Designing a minibinder against a bacterial clan AA aspartic protease

The target, a bacterial clan AA aspartic protease or one domain of it: MTGTEKYTFQYRQQNRRAVTIGEIRASVTLENSGDREDVHRGDRVEADVRRTTVEGVVDTGAVSLAIPDEIATELGLRYEGTRTVVYADERREERPVTKVTIEIGNLATWTEAIVGPAGSQVPIGQVVLAMLDLVADCRNRTLTPRHPEGPVLAIR

The starting binder, 67 residues long: QYKDLRIEVDIEEVEERGGRKLVRIDFRVRDRDGETTDDSMLVYKEDAEDYVRRLRDNFERLAAEDF

Predicted starting complex, target first:
């Protein structure tokens, strides 16, 4: 399959998850995608790839990944524009956006992330869950691959 | 309370590794507010059709309000 395909989904957000459902947390590794590309080109050794492992929290009410400013700074990520963020209390704020590699288990993708304020959480939004084909099980508080023995989906 | 997620998927062969062809799958996701997200991943060409099908199924699943 090659070429351009367009899909449109109507997404209905009428159900909010009850607070009584267990919060899902997962270890995620974030890395500078440019450093990884430098490794592929032979211009950087693996040990010098800027990367960090943090605790993320699954947030199906979010579209995008978000990372706190100190993580973006630590990884040397460049800001590539801004996005208006609408919080649950309807407050609106403009936040920088960046690109980052996120790895969960042995799955990785290059994704856009909203840069949140210092000390903020790392919500794992719908796009990352869909792209890595991850199953969020709120009852058991797990985040697992839908096809654990399926093809490797993402190569850094 | 309704969101439209529009996803454009572009698939391009880019290189070979170990005798296997790779494709880059570029995603542009737009919501009804016009905001976009550009994401990318590499997969082996032989896996690309299954991957795109799974991706479409995943977004349909999320659009149904449950996960």
């Amino acid at each position: 399959m090659t070429g351009t395909e367009k899909y449109t989904f109507q997404y209905r957000q009428q159900n909010r998850r009850a607070v009584t459902i267990g919060e899902i947390r997962a270890s995620v590794t974030l890395e500078n995608s440019g450093d990884r590309e430098d490794v592929h080109r032979g211009d950087r050794v693996e040990a010098d790839v800027r990367r960090t492992t943090v605790e993320g929290v699954v947030d199906t009410g979010a579209v995008s990944l978000a990372i706190p400013d100190e993580i973006a700074t630590e990884l040397g990520l460049r800001y590539e524009g801004t996005r208006t963020v609408v919080y649950a209390d309807e407050r609106r704020e403009e936040r920088p956006v960046t690109k980052v590699t996120i790895e969960i288990g042995n799955l990785a993708t290059w994704t856009e992330a909203i840069v949140g304020p210092a000390g903020s959480q790392v919500p794992i939004g719908q796009v990352v869950l869909a792209m890595l084909d991850l199953v969020a099980d709120c009852r058991n508080r797990t985040l697992t691959p839908r096809h654990p023995e399926g093809p490797v989906l993402a190569i850094r | 309370q309704y969101k439209d997620l529009r996803i454009e998927v572009d698939i391009e062969e880019v290189e070979e590794r170990g005798g296997r062809k790779l494709v880059r799958i570029d995603f542009r996701v737009r919501d009804r507010d016009g905001e976009t997200t550009d994401d990318s991943m590499l997969v082996y060409k032989e896996d690309a059709e299954d991957y795109v099908r799974r991706l479409r199924d995943n977004f349909e699943r999320l659009a149904a309000e449950d996960f």

The binder has three strands and a helix. Its first strand lies along the target's N-terminal strand, its third runs past target Arg83, Thr111 and Ile155, and its helix meets the target helix bearing Ala130 and Met131. Every structure and binding outcome here is computed, and none is measured. Each mutant is compared with the parent, the best design so far.

The first mutant combines V9A and D33R, and predicted binding is stronger. In the first strand, Val9 packs against target Tyr7, whereas Ala9 makes a backbone hydrogen bond to it. Loop residue Asp33 has no lasting contact, and Arg33 only grazes target Val86. These modest changes do not show which mutation helps. Both are carried forward.

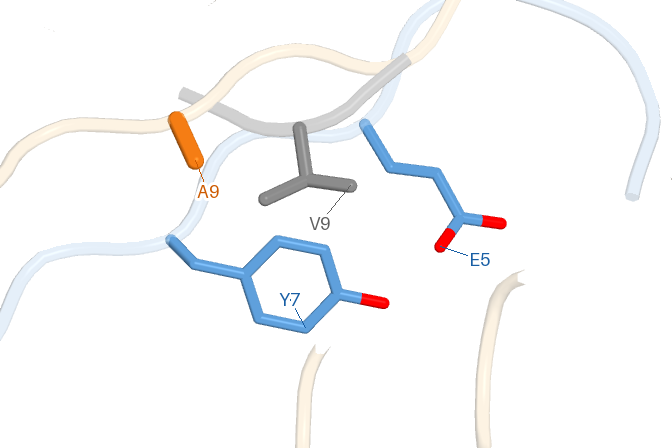
V9A beside target Glu5 and Tyr7, with the old side chain gray, the new one orange and target residues blue. Dashes in these pictures mark polar contacts in a single prediction; the text goes by what most predictions agree on, which may be fewer bonds.

With N58Y and E65S, predicted affinity falls sharply. In the parent's helix, Asn58 hydrogen-bonds to target Asp133, Arg146 and the Ala130 backbone, while Glu65 hardly reaches target Gln13. The mutant has no reliable pose. A bulky ring disrupting the polar network is the likelier cause, though the two mutations are not separated.

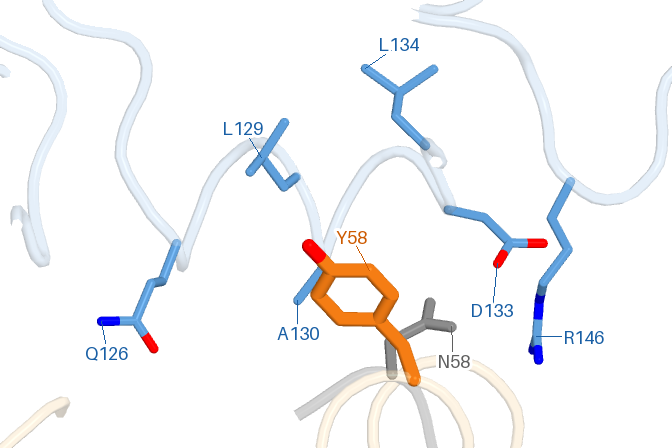
N58Y laid onto the parent's pose, near target Ala130, Asp133 and Arg146.

K3L with D4M weakens predicted binding. In the N-terminal loop, Lys3 rests against target Gln13 and Asp4 forms a salt bridge with target Arg12. Their hydrophobic replacements merely brush target Tyr11 and Arg12, so a charge pair seems to be lost for little return.

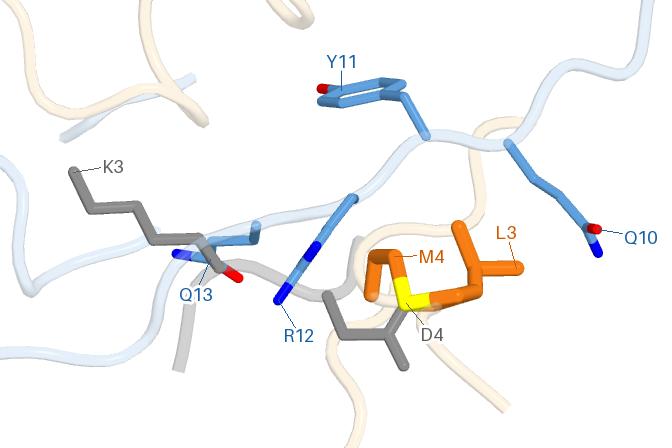
K3L and D4M near target Gln10 to Gln13, with the old binder laid onto the new pose.

L5G lowers predicted affinity. Gly5 keeps the first strand's backbone hydrogen bond to target Tyr11 but loses leucine's packing against that residue. Backbone pairing alone appears insufficient here, and glycine may also loosen the strand.

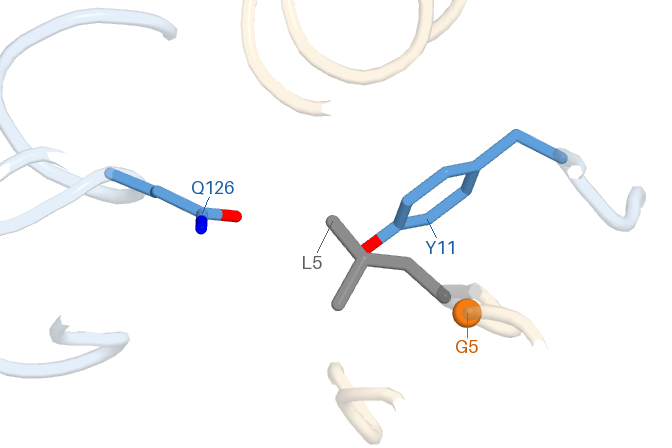
L5G with target Tyr11 and Gln126.

Predicted affinity rises with I7L and E35N. In the first strand, Leu7 still packs on target Phe9 but gives up isoleucine's backbone bond to it and its contact with target Tyr11. In the third strand, Glu35 scarcely meets target Val86, whereas Asn35 packs against it and hydrogen-bonds to its backbone, something a neutral amide does well. That bond may explain the gain, but neither mutation is tested alone. This mutant becomes the parent.

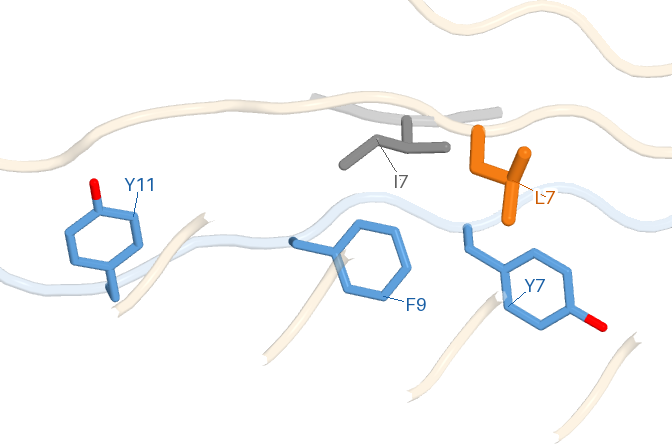
I7L with target Tyr7, Phe9 and Tyr11.

D31W makes predicted binding much weaker. Asp31, in the second strand, sits against target Val63, and with tryptophan there the complex cannot be modelled with confidence. The large ring probably lacks room, although no contact confirms this.

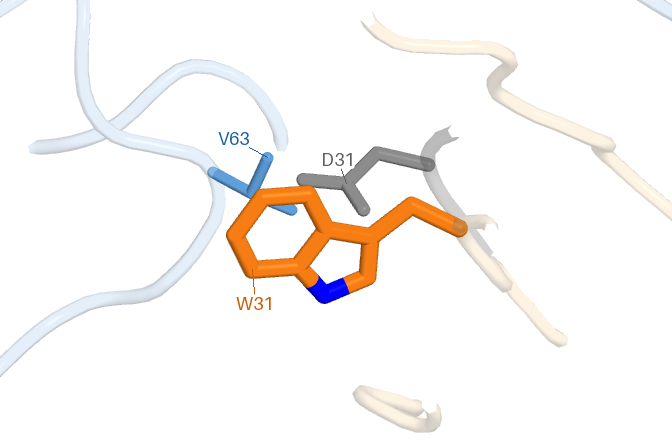
D31W next to target Val63.

For D39K, predicted affinity drops steeply. Asp39, in the third strand, forms a salt bridge with target Lys99 and hydrogen bonds with target Thr111 and the Glu112 backbone. Lys39 loses these, bonding instead to the backbone of target Trp110 while still touching Met131. Reversing the charge near Lys99 plausibly turns attraction into repulsion.

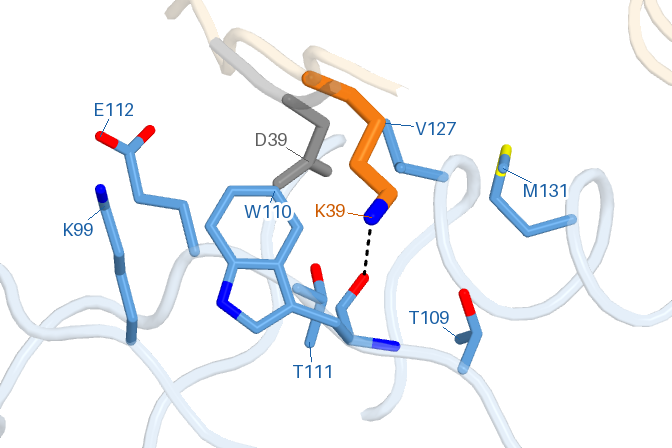
D39K among target Lys99, Trp110, Thr111, Glu112 and Met131.

R33L together with V43D gives far weaker predicted binding. In the parent, Arg33 now lies along target Val86, Tyr87 and Ala88, and third-strand Val43 packs on target Ala154. No dependable pose emerges for the mutant. Losing arginine's reach could be costly, as could placing a charge in a nonpolar contact.

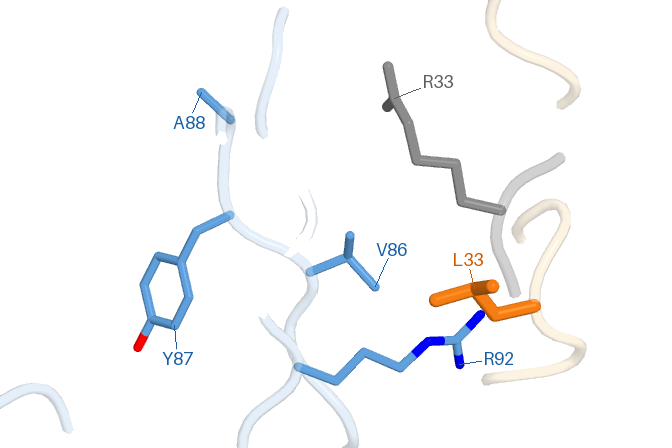
R33L with target Val86, Tyr87, Ala88 and Arg92.

Predicted binding is weaker with L42A and R56G. Ala42 keeps the third strand's backbone bond to target Ile155 but loses leucine's side-chain packing. In the helix, Gly56 gives up arginine's contact with target Phe9. Either loss could matter, and glycine also tends to destabilize helices.

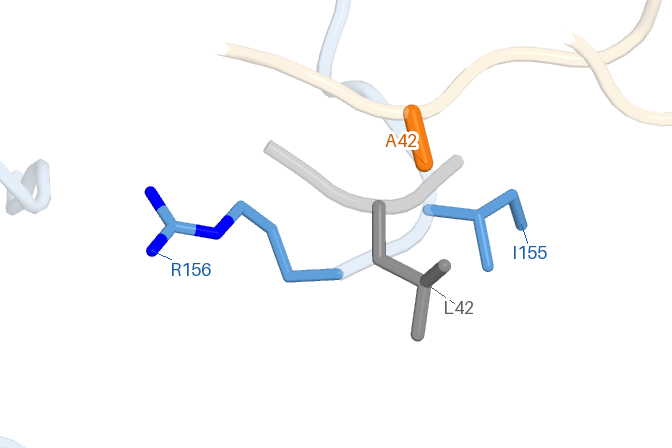
L42A with target Ile155 and Arg156.

F59R brings a large fall in predicted affinity. Phe59 projects from the binder helix onto target Gln126, Val127 and Ala130, and the arginine mutant yields no trustworthy pose. This largely nonpolar patch probably cannot compensate for burying a charge.

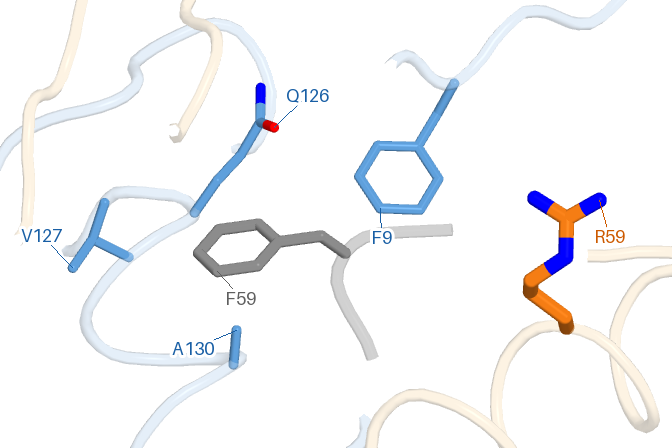
F59R laid onto the parent's pose, near target Phe9, Gln126, Val127 and Ala130.

With Y2D and V29W, predicted binding is much weaker. Tyr2 packs against target Arg12, but Asp2 finds no steady partner. In the second strand, Trp29 keeps valine's contacts with target Val63 and Val127 and extends to Gln126 and Ala130, while binder Leu55 loses target Met131. The ring may crowd the interface, though the loss of Tyr2 could also contribute.

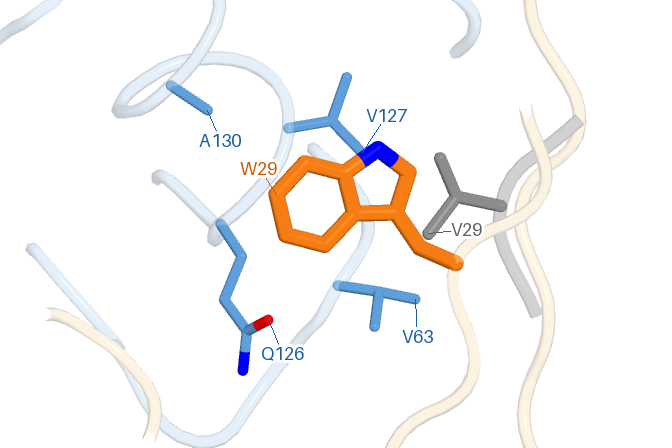
V29W with target Val63, Gln126, Val127 and Ala130.

A9V restores the starting residue, and predicted affinity rises. In the current parent, Ala9 only skims target Glu5. Val9 makes a backbone bond to it and packs on target Tyr7, while binder Glu8, Ile11 and Glu49 gain contacts near the target's N-terminus. Valine favors strand geometry and probably steadies the pairing. This hints that the earlier gain came from D33R, although the background has since changed. The mutant is the new parent.

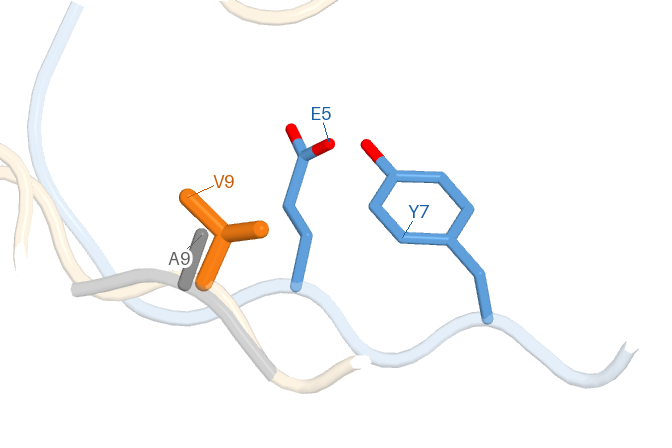
A9V with target Glu5 and Tyr7.

T37V and D38P reduce predicted affinity. In the third strand, Val37 packs on target Val63, Ser64 and Val127 but lacks the hydroxyl that bonds threonine to Ser64. Pro38 touches target Arg83 and Glu112 but cannot keep aspartate's salt bridge to Arg83. Packing seems a poor substitute for these polar bonds, and proline may also distort the strand.

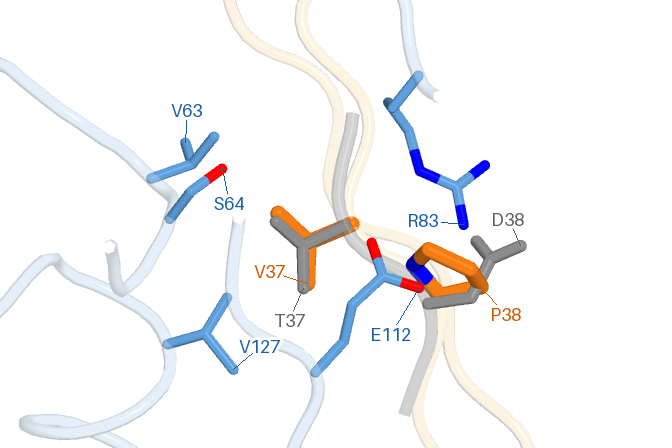
T37V and D38P with target Val63, Ser64, Arg83, Glu112 and Val127.

Predicted binding is far weaker for L42V with L62K. In the parent, Leu42 pairs with and packs on target Ile155, and Leu62 of the helix contacts target Gln126 and Leu129. The mutant's placement is too uncertain to read. A charge against Leu129 is a reasonable suspect, but both mutants that shorten Leu42 fare worse, so that may matter too.

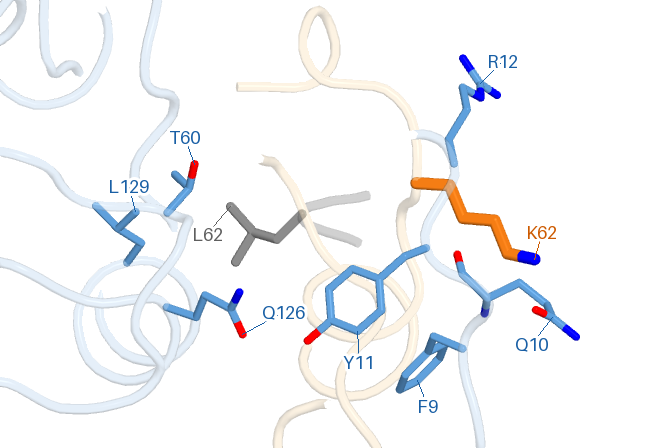
L62K laid onto the parent's pose, near target Tyr11, Gln126 and Leu129.

D10E with I11L sharply lowers predicted affinity. Asp10 hydrogen-bonds to target Thr4, whereas Glu10 forms a salt bridge with target Lys6. Ile11 pairs with the target Gly3 backbone and packs on Met1 and Thr2, whereas Leu11 pairs with target Glu5 and packs on Tyr7. The first strand appears to slip along its partner, so even conservative mutations can rearrange an interface.

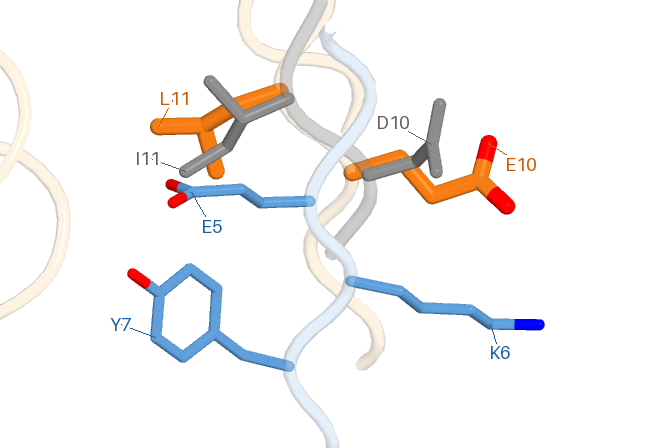
I11L and D10E near target Glu5, Lys6 and Tyr7, with the old binder laid onto the new pose.

D47E weakens predicted binding. Asp47, in the helix, rests against target Leu153, while Glu47 only brushes target Val152. The charge is unchanged, so the longer side chain presumably fits less well.

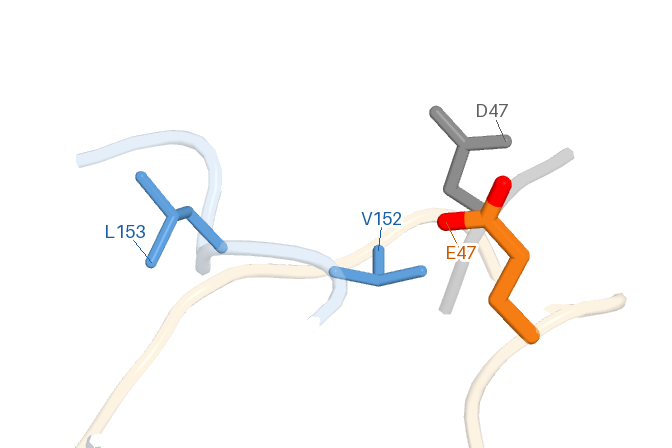
D47E with target Val152 and Leu153.

The best design overall is the A9V mutant, which differs from the start by I7L, D33R and E35N. Its predicted binding is much stronger than the starting binder's, and its interface is modelled with confidence.

Its sequence is: QYKDLRLEVDIEEVEERGGRKLVRIDFRVRDRRGNTTDDSMLVYKEDAEDYVRRLRDNFERLAAEDF

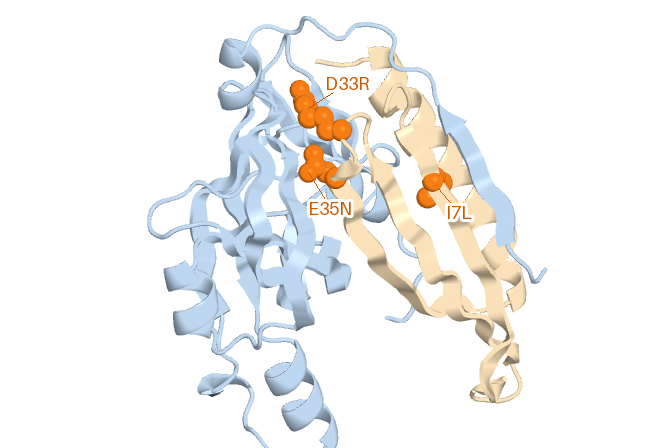
The final complex, with the target pale blue, the binder pale orange and side chains that differ from the start as orange spheres.

Against this target, the predictions favor a first strand paired with the target's N-terminal strand, with binder Leu5, Leu7, Val9 and Ile11 supplying hydrophobic packing. They favor aromatic Phe59 against target Val127 and Ala130, and aspartate at binder position 39 facing target Lys99 and Thr111. Compact side chains appear to suit binder positions 31 and 47.

Evidence from paired mutations is less certain. It supports binder Arg33 and Asn35 along target Val86 to Ala88, Thr37 and Asp38 facing target Ser64 and Arg83, and Asn58 bonding to target Ala130, Asp133 and Arg146. It also supports nonpolar side chains at binder positions 42, 43 and 62. The predictions disfavor charges in nonpolar contacts, large rings at binder positions 29, 31 and 58, glycine or proline in place of contacting residues, and mutations that shift the strand pairing.